# A nanobody against the bacterial UPF0235 protein DRG63_11720

Target, UPF0235 protein DRG63_11720: MGEGKHREAKIRVKVIPGASKNQIVGLEDGLVRIKIAAPPVKGKANKTLRDYLAKRLRVKKGDIEITSGEHSRVKTVSITGMDEEEVIQVMLRAISAQNKSIS

Starting nanobody, numbered sequentially along its chain: QVQLQESGGGLVQAGGSLRLSCAASGRTFNSAVNGWFRQAPGKEREFVAAISYRKGTTNYADSVKGRFTISRDNAKNTVYLQMNSLKPEDTAVYYCAAVNRGPFPGIEAYWGQGTQVTVSS

Predicted complex (target, then binder):
Amino acid sequence: MGEGKHREAKIRVKVIPGASKNQIVGLEDGLVRIKIAAPPVKGKANKTLRDYLAKRLRVKKGDIEITSGEHSRVKTVSITGMDEEEVIQVMLRAISAQNKSIS
Amino acid sequence: QVQLQESGGGLVQAGGSLRLSCAASGRTFNSAVNGWFRQAPGKEREFVAAISYRKGTTNYADSVKGRFTISRDNAKNTVYLQMNSLKPEDTAVYYCAAVNRGPFPGIEAYWGQGTQVTVSS
């Protein structure tokens, strides 16, 4: 059954551009903090953010939409095909997996 | 305000067990996801386990899978981490987390103050 297509989640993210790699680094102040390996240039960080989130969440890039804050470090992101609990689970696990390899 | 308080930490020998508790205080609290993280000295905070409220779906870090069990008592607004077969590498401050659905479009995260777990060899 194709039940995932009708679900939607929204999250607020804080983008930290110019990083050495893409990394979900924490949940603070109601935001998912994400380092993005792209310069802080119009459009490039947003494209990298969408690509990274699509890969991490295992959805299509078209399922990821920046619905507000396109030119701000703080953005609202909509994800089609997942509910909020599923997105939160992925975010929490991704923090550990990526941070663990760096320390 | 929502406050989280961990308890159940302590000193235990390798191979031993501990059960951590994380209680929400001040009001009824319906988290979307609850979790445990840990931080050893000189290391970054790392994910340990999480449980979803509605589905009860659990996830574990590979390093603890099969040894740790997360569970939730909804009536008490309390989350547990049963830690079995403890190793010295499990030594850390353990933090509970509660991630709530904000009204729009937010994810509200709350963190406890931490409880020390020390596993001697």

All structures and binding outcomes described here are computed predictions, not measurements.

## The CDR2 and CDR3 loops

The first mutant is R54->S, in the binder's CDR2, where arginine forms a salt bridge with target D83 and lies against E85. The variant is predicted to engage the target about as strongly as the starting design, which remains the running best. Serine keeps a backbone hydrogen bond to target E85 and adds one from its side chain, so the salt bridge appears dispensable.

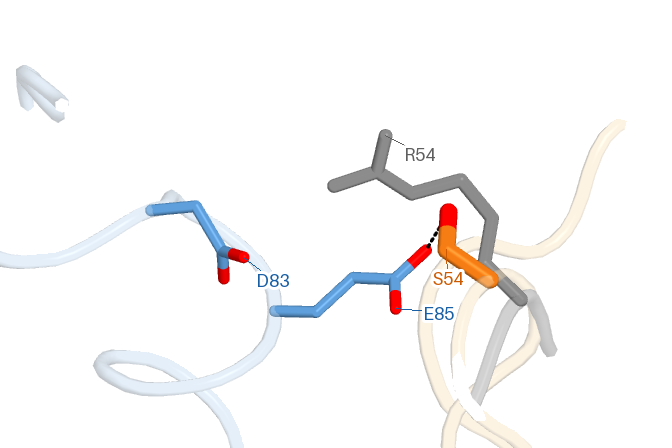
R54->S beside target D83 and E85, with the old side chain in gray, the new one in orange and target residues in blue. Dashes in these pictures mark polar contacts in a single prediction; the text goes by what most predictions agree on, which may be fewer bonds.

P105->S replaces a CDR3 proline that rests on target K10, R12 and T76. It makes little difference to predicted complex formation and is not kept. Serine still touches target K10 and, having the amide hydrogen that proline lacks, pairs backbone to backbone with R12. That bond alone seems insufficient for a gain.

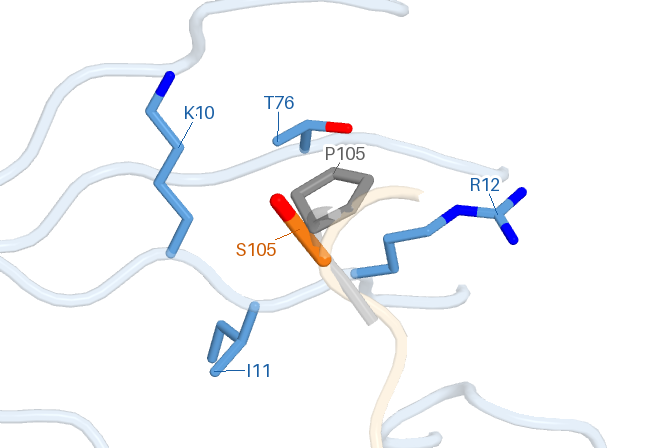
P105->S with target K10, I11, R12 and T76.

Y53->W/F104->G/P105->A/I107->H alters both loops. Besides removing the same proline, it replaces Y53, which grazes target E85, F104, which has no lasting contact, and I107, which lies on target I88. The prediction is an improvement, and this mutant becomes the running best.

H107 hydrogen-bonds to target E84 while still covering I88. The backbones of binder A105 and H107 pair with target R12 and G30, and binder S52 and the W53 backbone bond to target E85. Histidine plausibly suits a site that is part acidic and part hydrophobic, but the four mutations cannot be credited separately.

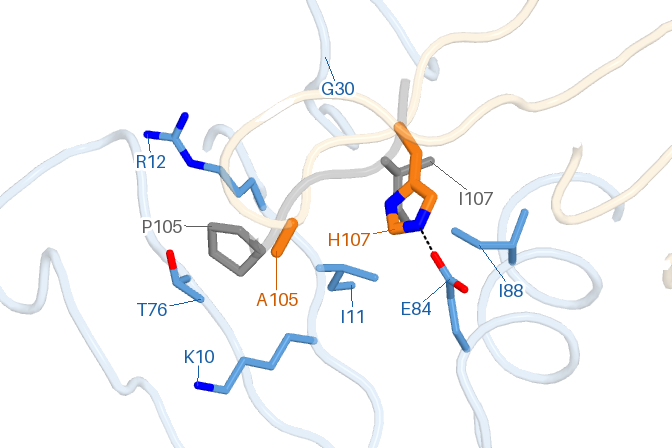
I107->H and P105->A with target K10, I11, R12, G30, T76, E84 and I88.

## Around the target helix at E85

S52->D changes the CDR2 serine that now hydrogen-bonds to target E85. Predicted binding is diminished, and the mutation is dropped. Aspartate still touches E85, but the hydrogen bond disappears, as does the one from the binder's R54 backbone. Replacing a donor with a negative charge beside a glutamate is the likely cost.

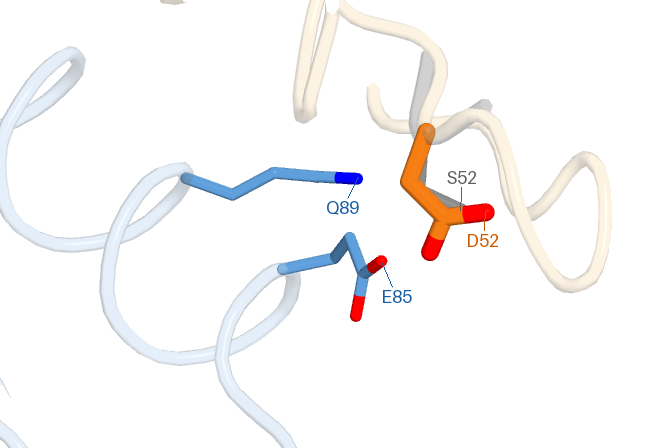
S52->D near target E85 and Q89.

In S52->G/R54->K/G104->S/G106->S, the first two residues replaced both bond to target E85, while the two glycines only skim target R12. Predicted affinity is essentially unchanged, and the running best stands. G52 gives up its hydrogen bond, but the backbones of binder K54 and K55 both bond to target E85, and S106 settles on target G30. The hydroxyl at position 52 thus seems expendable in this company.

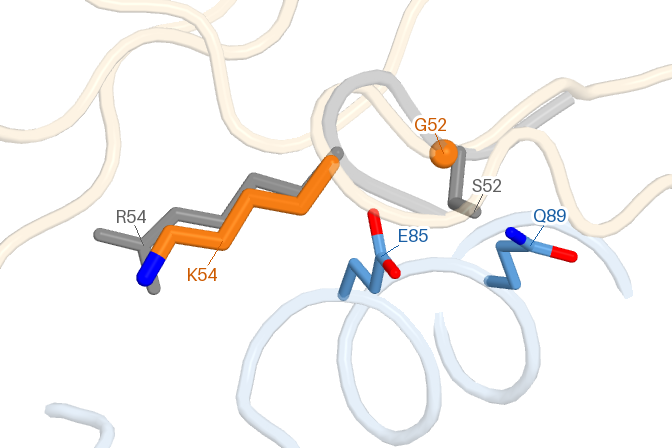
R54->K and S52->G with target E85 and Q89.

S31->K/R54->H/V99->D/A105->I spans all three CDRs. S31 has no regular partner, R54 lies on target E85, V99 sits among target L27, I88 and L92, and A105 pairs with target R12. This form is expected to grip the target far less tightly and is discarded. D99 retains only target I88, and I105 loses the backbone pairing, whereas H54 still bonds to target E85 and K31 stays clear. A charge in a hydrophobic cluster is the leading suspect, though it is not tested alone.

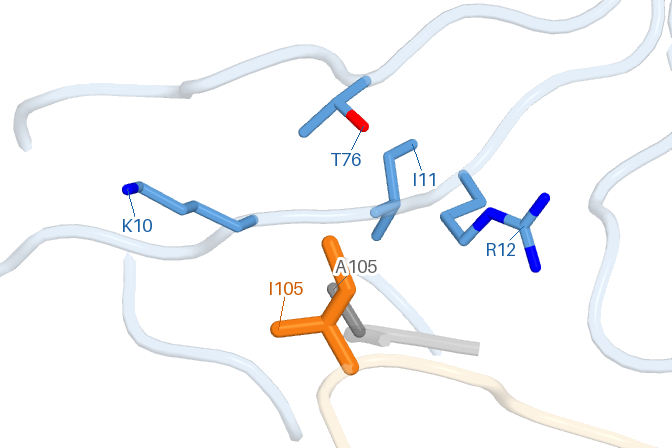
A105->I with target K10, I11, R12 and T76.

S52->H puts a ring in place of the serine bonded to target E85. The variant is predicted to engage the target far less strongly than the running best and is not kept. Histidine reaches target E85, E86 and Q89, yet binder R54 and T57 lose their backbone bonds to the helix. Its bulk probably dislodges CDR2, which fits the earlier tolerance of glycine.

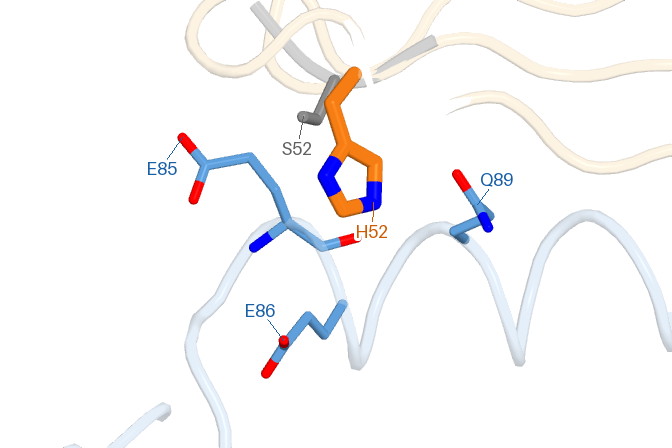
S52->H with target E85, E86 and Q89.

I51->V shortens a CDR2 residue that only brushes target Q89. The computed consequence for complex formation is negligible, so isoleucine stays. Valine makes the same marginal contact, suggesting that the missing methyl group does little at the interface.

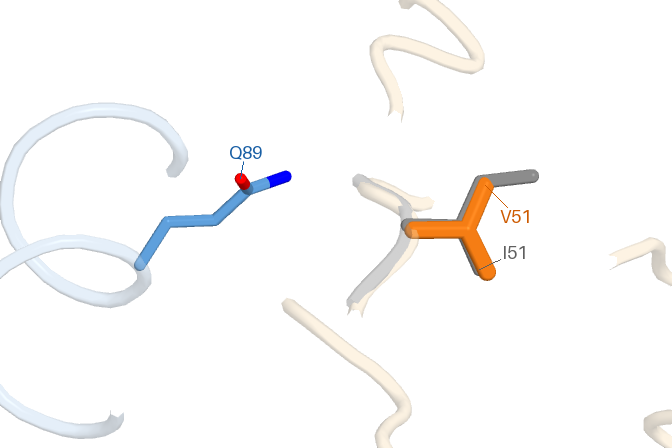
I51->V beside target Q89.

V33->W enlarges a CDR1 valine seated against target E85, I88 and Q89. The prediction is a large regression from the running best, and valine is retained. Tryptophan extends to target L92, but binder S52 and R54 lose their hydrogen bonds to target E85. As with histidine at position 52, a large ring seems to win contacts at its neighbours' expense.

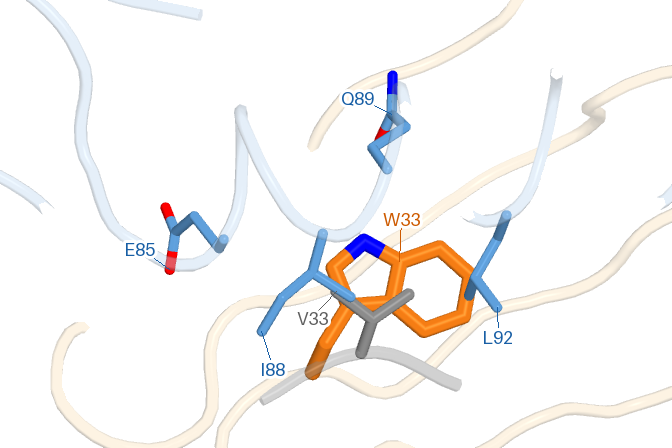
V33->W with target E85, I88, Q89 and L92.

## CDR3 between the target's strands and helix

G104->K adds a long, positive side chain where glycine scarcely reaches target R12. Predicted binding is preserved, and the mutation is not adopted. Lysine hardly meets R12 either, which probably explains why the like charges carry no evident penalty.

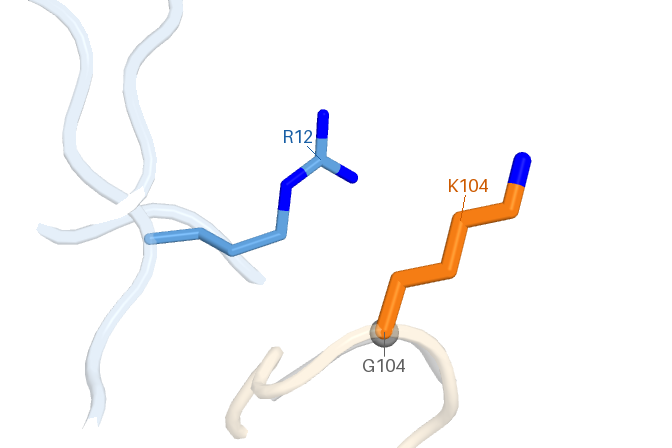
G104->K beside target R12.

H107->Y replaces the histidine that bonds to target E84, covers I88 and pairs with the G30 backbone. Modelled affinity is greatly reduced, so histidine stays. Tyrosine keeps the contacts with target E84 and I88 and also touches I11, but the pairing with G30 is lost. The larger ring may fit this site less comfortably.

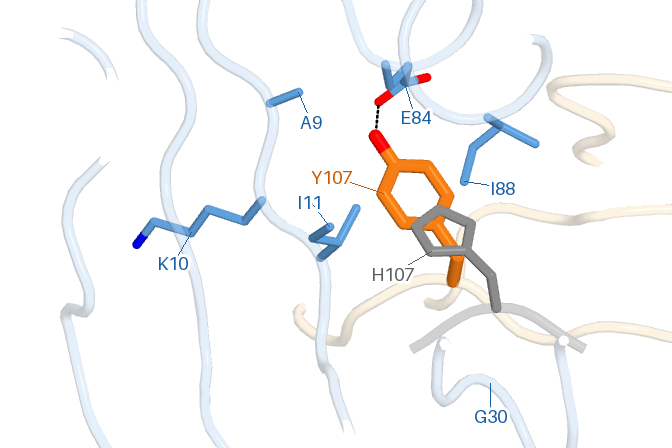
H107->Y with target A9, K10, I11, G30, E84 and I88.

V99->L adds one carbon to the valine lodged among target L27, I88 and L92. This form is predicted to grip the target much less tightly and is set aside. Leucine keeps target L27 and L92 but loses I88, while binder A105 lets go of the target R12 backbone and binder W111 leaves target L92. Taken with the aspartate mutant, this suggests that the site selects for shape as well as hydrophobicity.

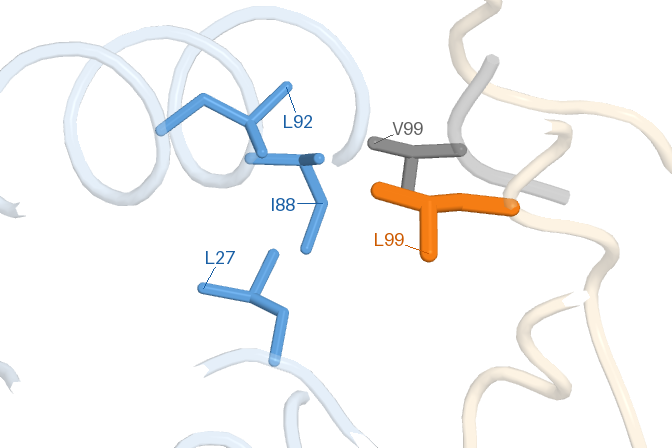
V99->L with target L27, I88 and L92.

G106->R replaces a glycine in faint contact with target R12 and G30. The variant is predicted to engage the target more strongly and becomes the running best. Arginine lies against both residues, despite the positive charge of R12, and binder D62 gains a salt bridge with target R93. Added packing or a less flexible loop may outweigh the repulsion, although serine here brought no gain in an earlier combination.

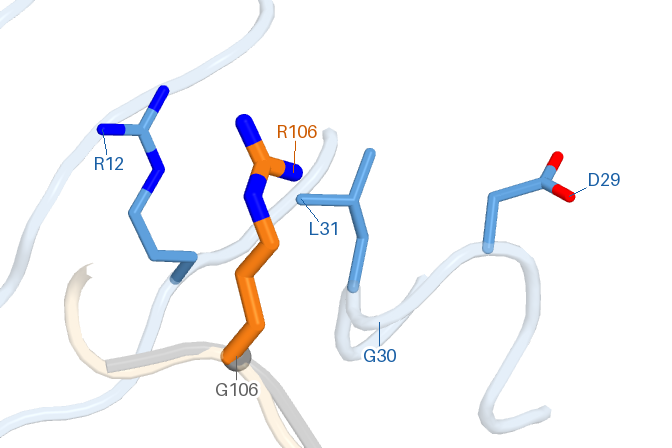
G106->R with target R12, D29, G30 and L31.

S52->G/K55->S/G104->W/H107->Y replaces the serine bonded to target E85, a lysine bridged to target D83, the glycine near target R12 and the histidine on target E84 and I88. The predicted consequence for complex formation is a loss, and none of the mutations is kept. G52 surrenders its hydrogen bond, S55 bonds to target E85, and W104 remains peripheral. Y107 is suspect from its result alone, but here it keeps the pairing with target G30, so rupture of that bond cannot explain both outcomes.

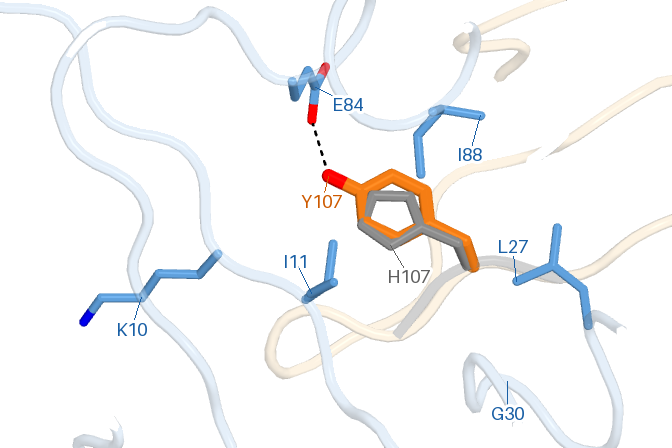
H107->Y with target K10, I11, L27, G30, E84 and I88.

## The rim and the target's L27 to G30 segment

G102->L changes a CDR3 glycine that has no persistent contact with the target. The computed result is an improvement, making this mutant the running best. Leucine itself only grazes target G30, but binder A109 now pairs backbone to backbone with target L27, and binder W111 returns to target L92. Leucine's own contact does not explain the gain; it may act by shaping the loop.

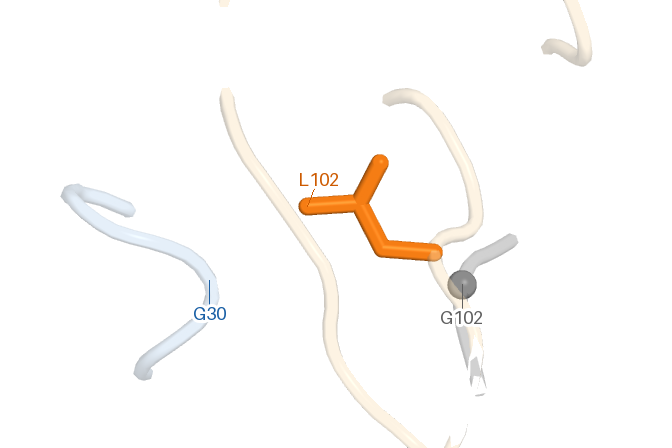
G102->L beside target G30.

W53->E puts an acid where the CDR2 tryptophan lightly touches target E85. Modelled binding is preserved, and the running best keeps tryptophan. The new glutamate sits near the like charge of E85 without evident cost, perhaps because it has more freedom to turn toward solvent than aspartate has at position 52.

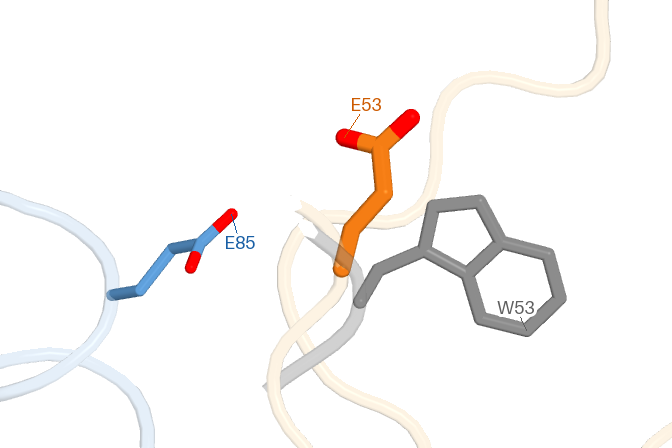
W53->E beside target E85.

E108->Q neutralizes a CDR3 glutamate that hydrogen-bonds to the backbone of target G30. Expected affinity is about the same, and the mutation is not carried forward. Glutamine keeps that bond, adds one to the target D29 backbone and touches E28. Hydrogen bonding may matter more here than charge.

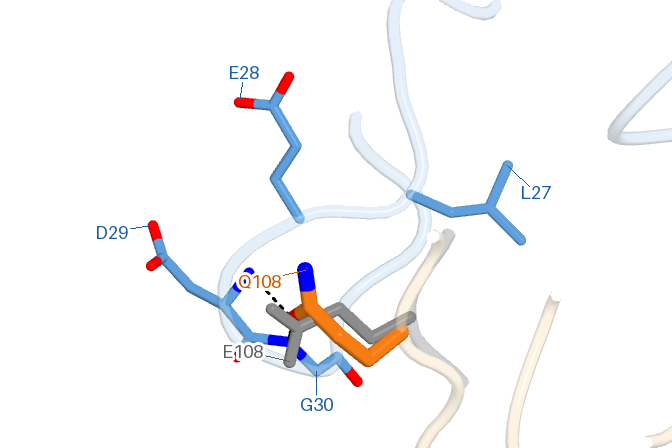
E108->Q with target L27, E28, D29 and G30.

In N34->M/R54->S/T57->S/A109->L, the original N34 has no stable target contact, R54 forms a salt bridge with target E85, and the T57 and A109 backbones bond to target Q89 and L27. This form is predicted to grip about as tightly as the running best, which stands. M34 stays clear, and both serines preserve their backbone bonds. L109 trades its backbone pairing for packing against target L27 and L92, while binder W111 loses that L92 contact, so gains and losses may cancel.

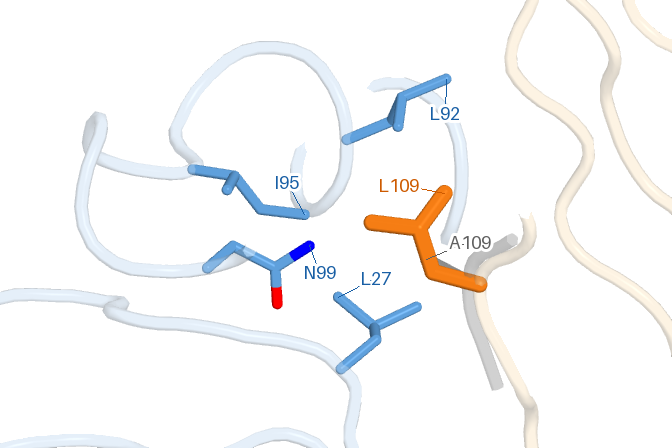
A109->L with target L27, L92, I95 and N99.

S52->G/L102->G/A105->G/H107->Y replaces the serine on target E85, the leucine near target G30, the alanine on target K10 and R12, and the histidine on target E84 and I88. The variant is predicted to engage the target far less strongly and is rejected. G52 loses its hydrogen bond, and the backbone pairings of binder positions 105, 107 and 109 all vanish. Two extra glycines and a larger ring probably unsettle CDR3, though their shares cannot be separated.

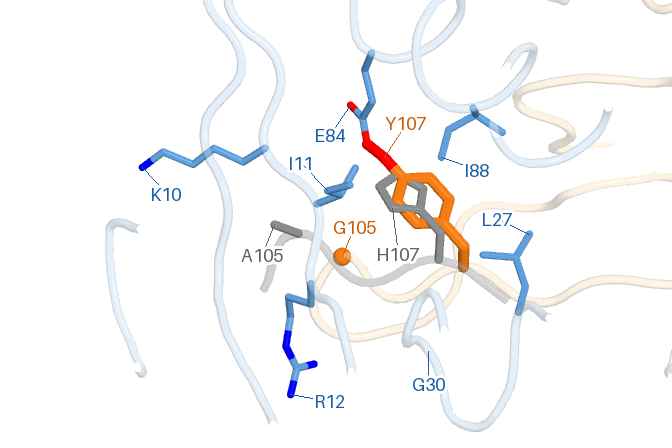
H107->Y and A105->G with target K10, I11, R12, L27, G30, E84 and I88.

## The interface as a whole

The best design overall carries Y53->W/G102->L/F104->G/P105->A/G106->R/I107->H and is predicted to bind far better than the starting nanobody.

Its sequence: QVQLQESGGGLVQAGGSLRLSCAASGRTFNSAVNGWFRQAPGKEREFVAAISWRKGTTNYADSVKGRFTISRDNAKNTVYLQMNSLKPEDTAVYYCAAVNRLPGARHEAYWGQGTQVTVSS

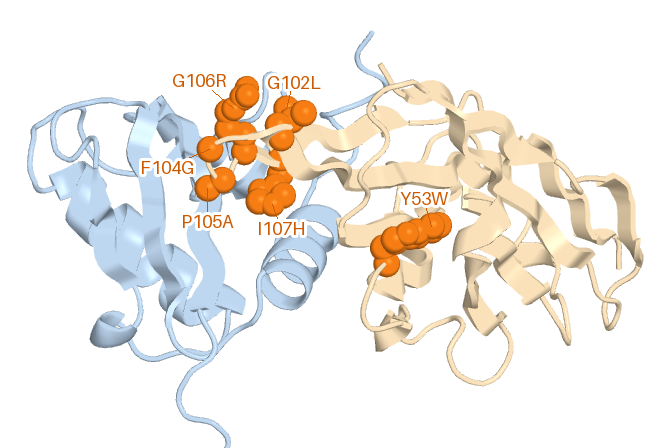
The final complex, with the target in pale blue, the binder in pale orange and side chains that differ from the start as orange spheres.

The predictions favor compact hydrophobic side chains against the target helix: valine at binder position 33, on target E85, I88 and Q89, and valine at 99, among target L27, I88 and L92. Binder F37 and W111 also cover target L92. At the acidic start of the helix, they favor a small, uncharged residue at binder position 52, which seems to let the CDR2 backbone reach target E85 and Q89. Binder R101 bridges to target E84 and E85 but is never varied.

In CDR3, the favored arrangement pairs the backbones of binder A105, H107 and A109 with target R12, G30 and L27, with the histidine also bonding to target E84. Arginine at 106 and leucine at 102 each improve predicted binding over glycine, while positions 53, 54, 104 and 108 tolerate substitution. The predictions argue against large rings at 33 and 52, aspartate at 52 and probably at 99, leucine at 99 and tyrosine at 107. A side chain that adds contacts of its own is generally disfavored when it costs the surrounding backbone its hydrogen bonds.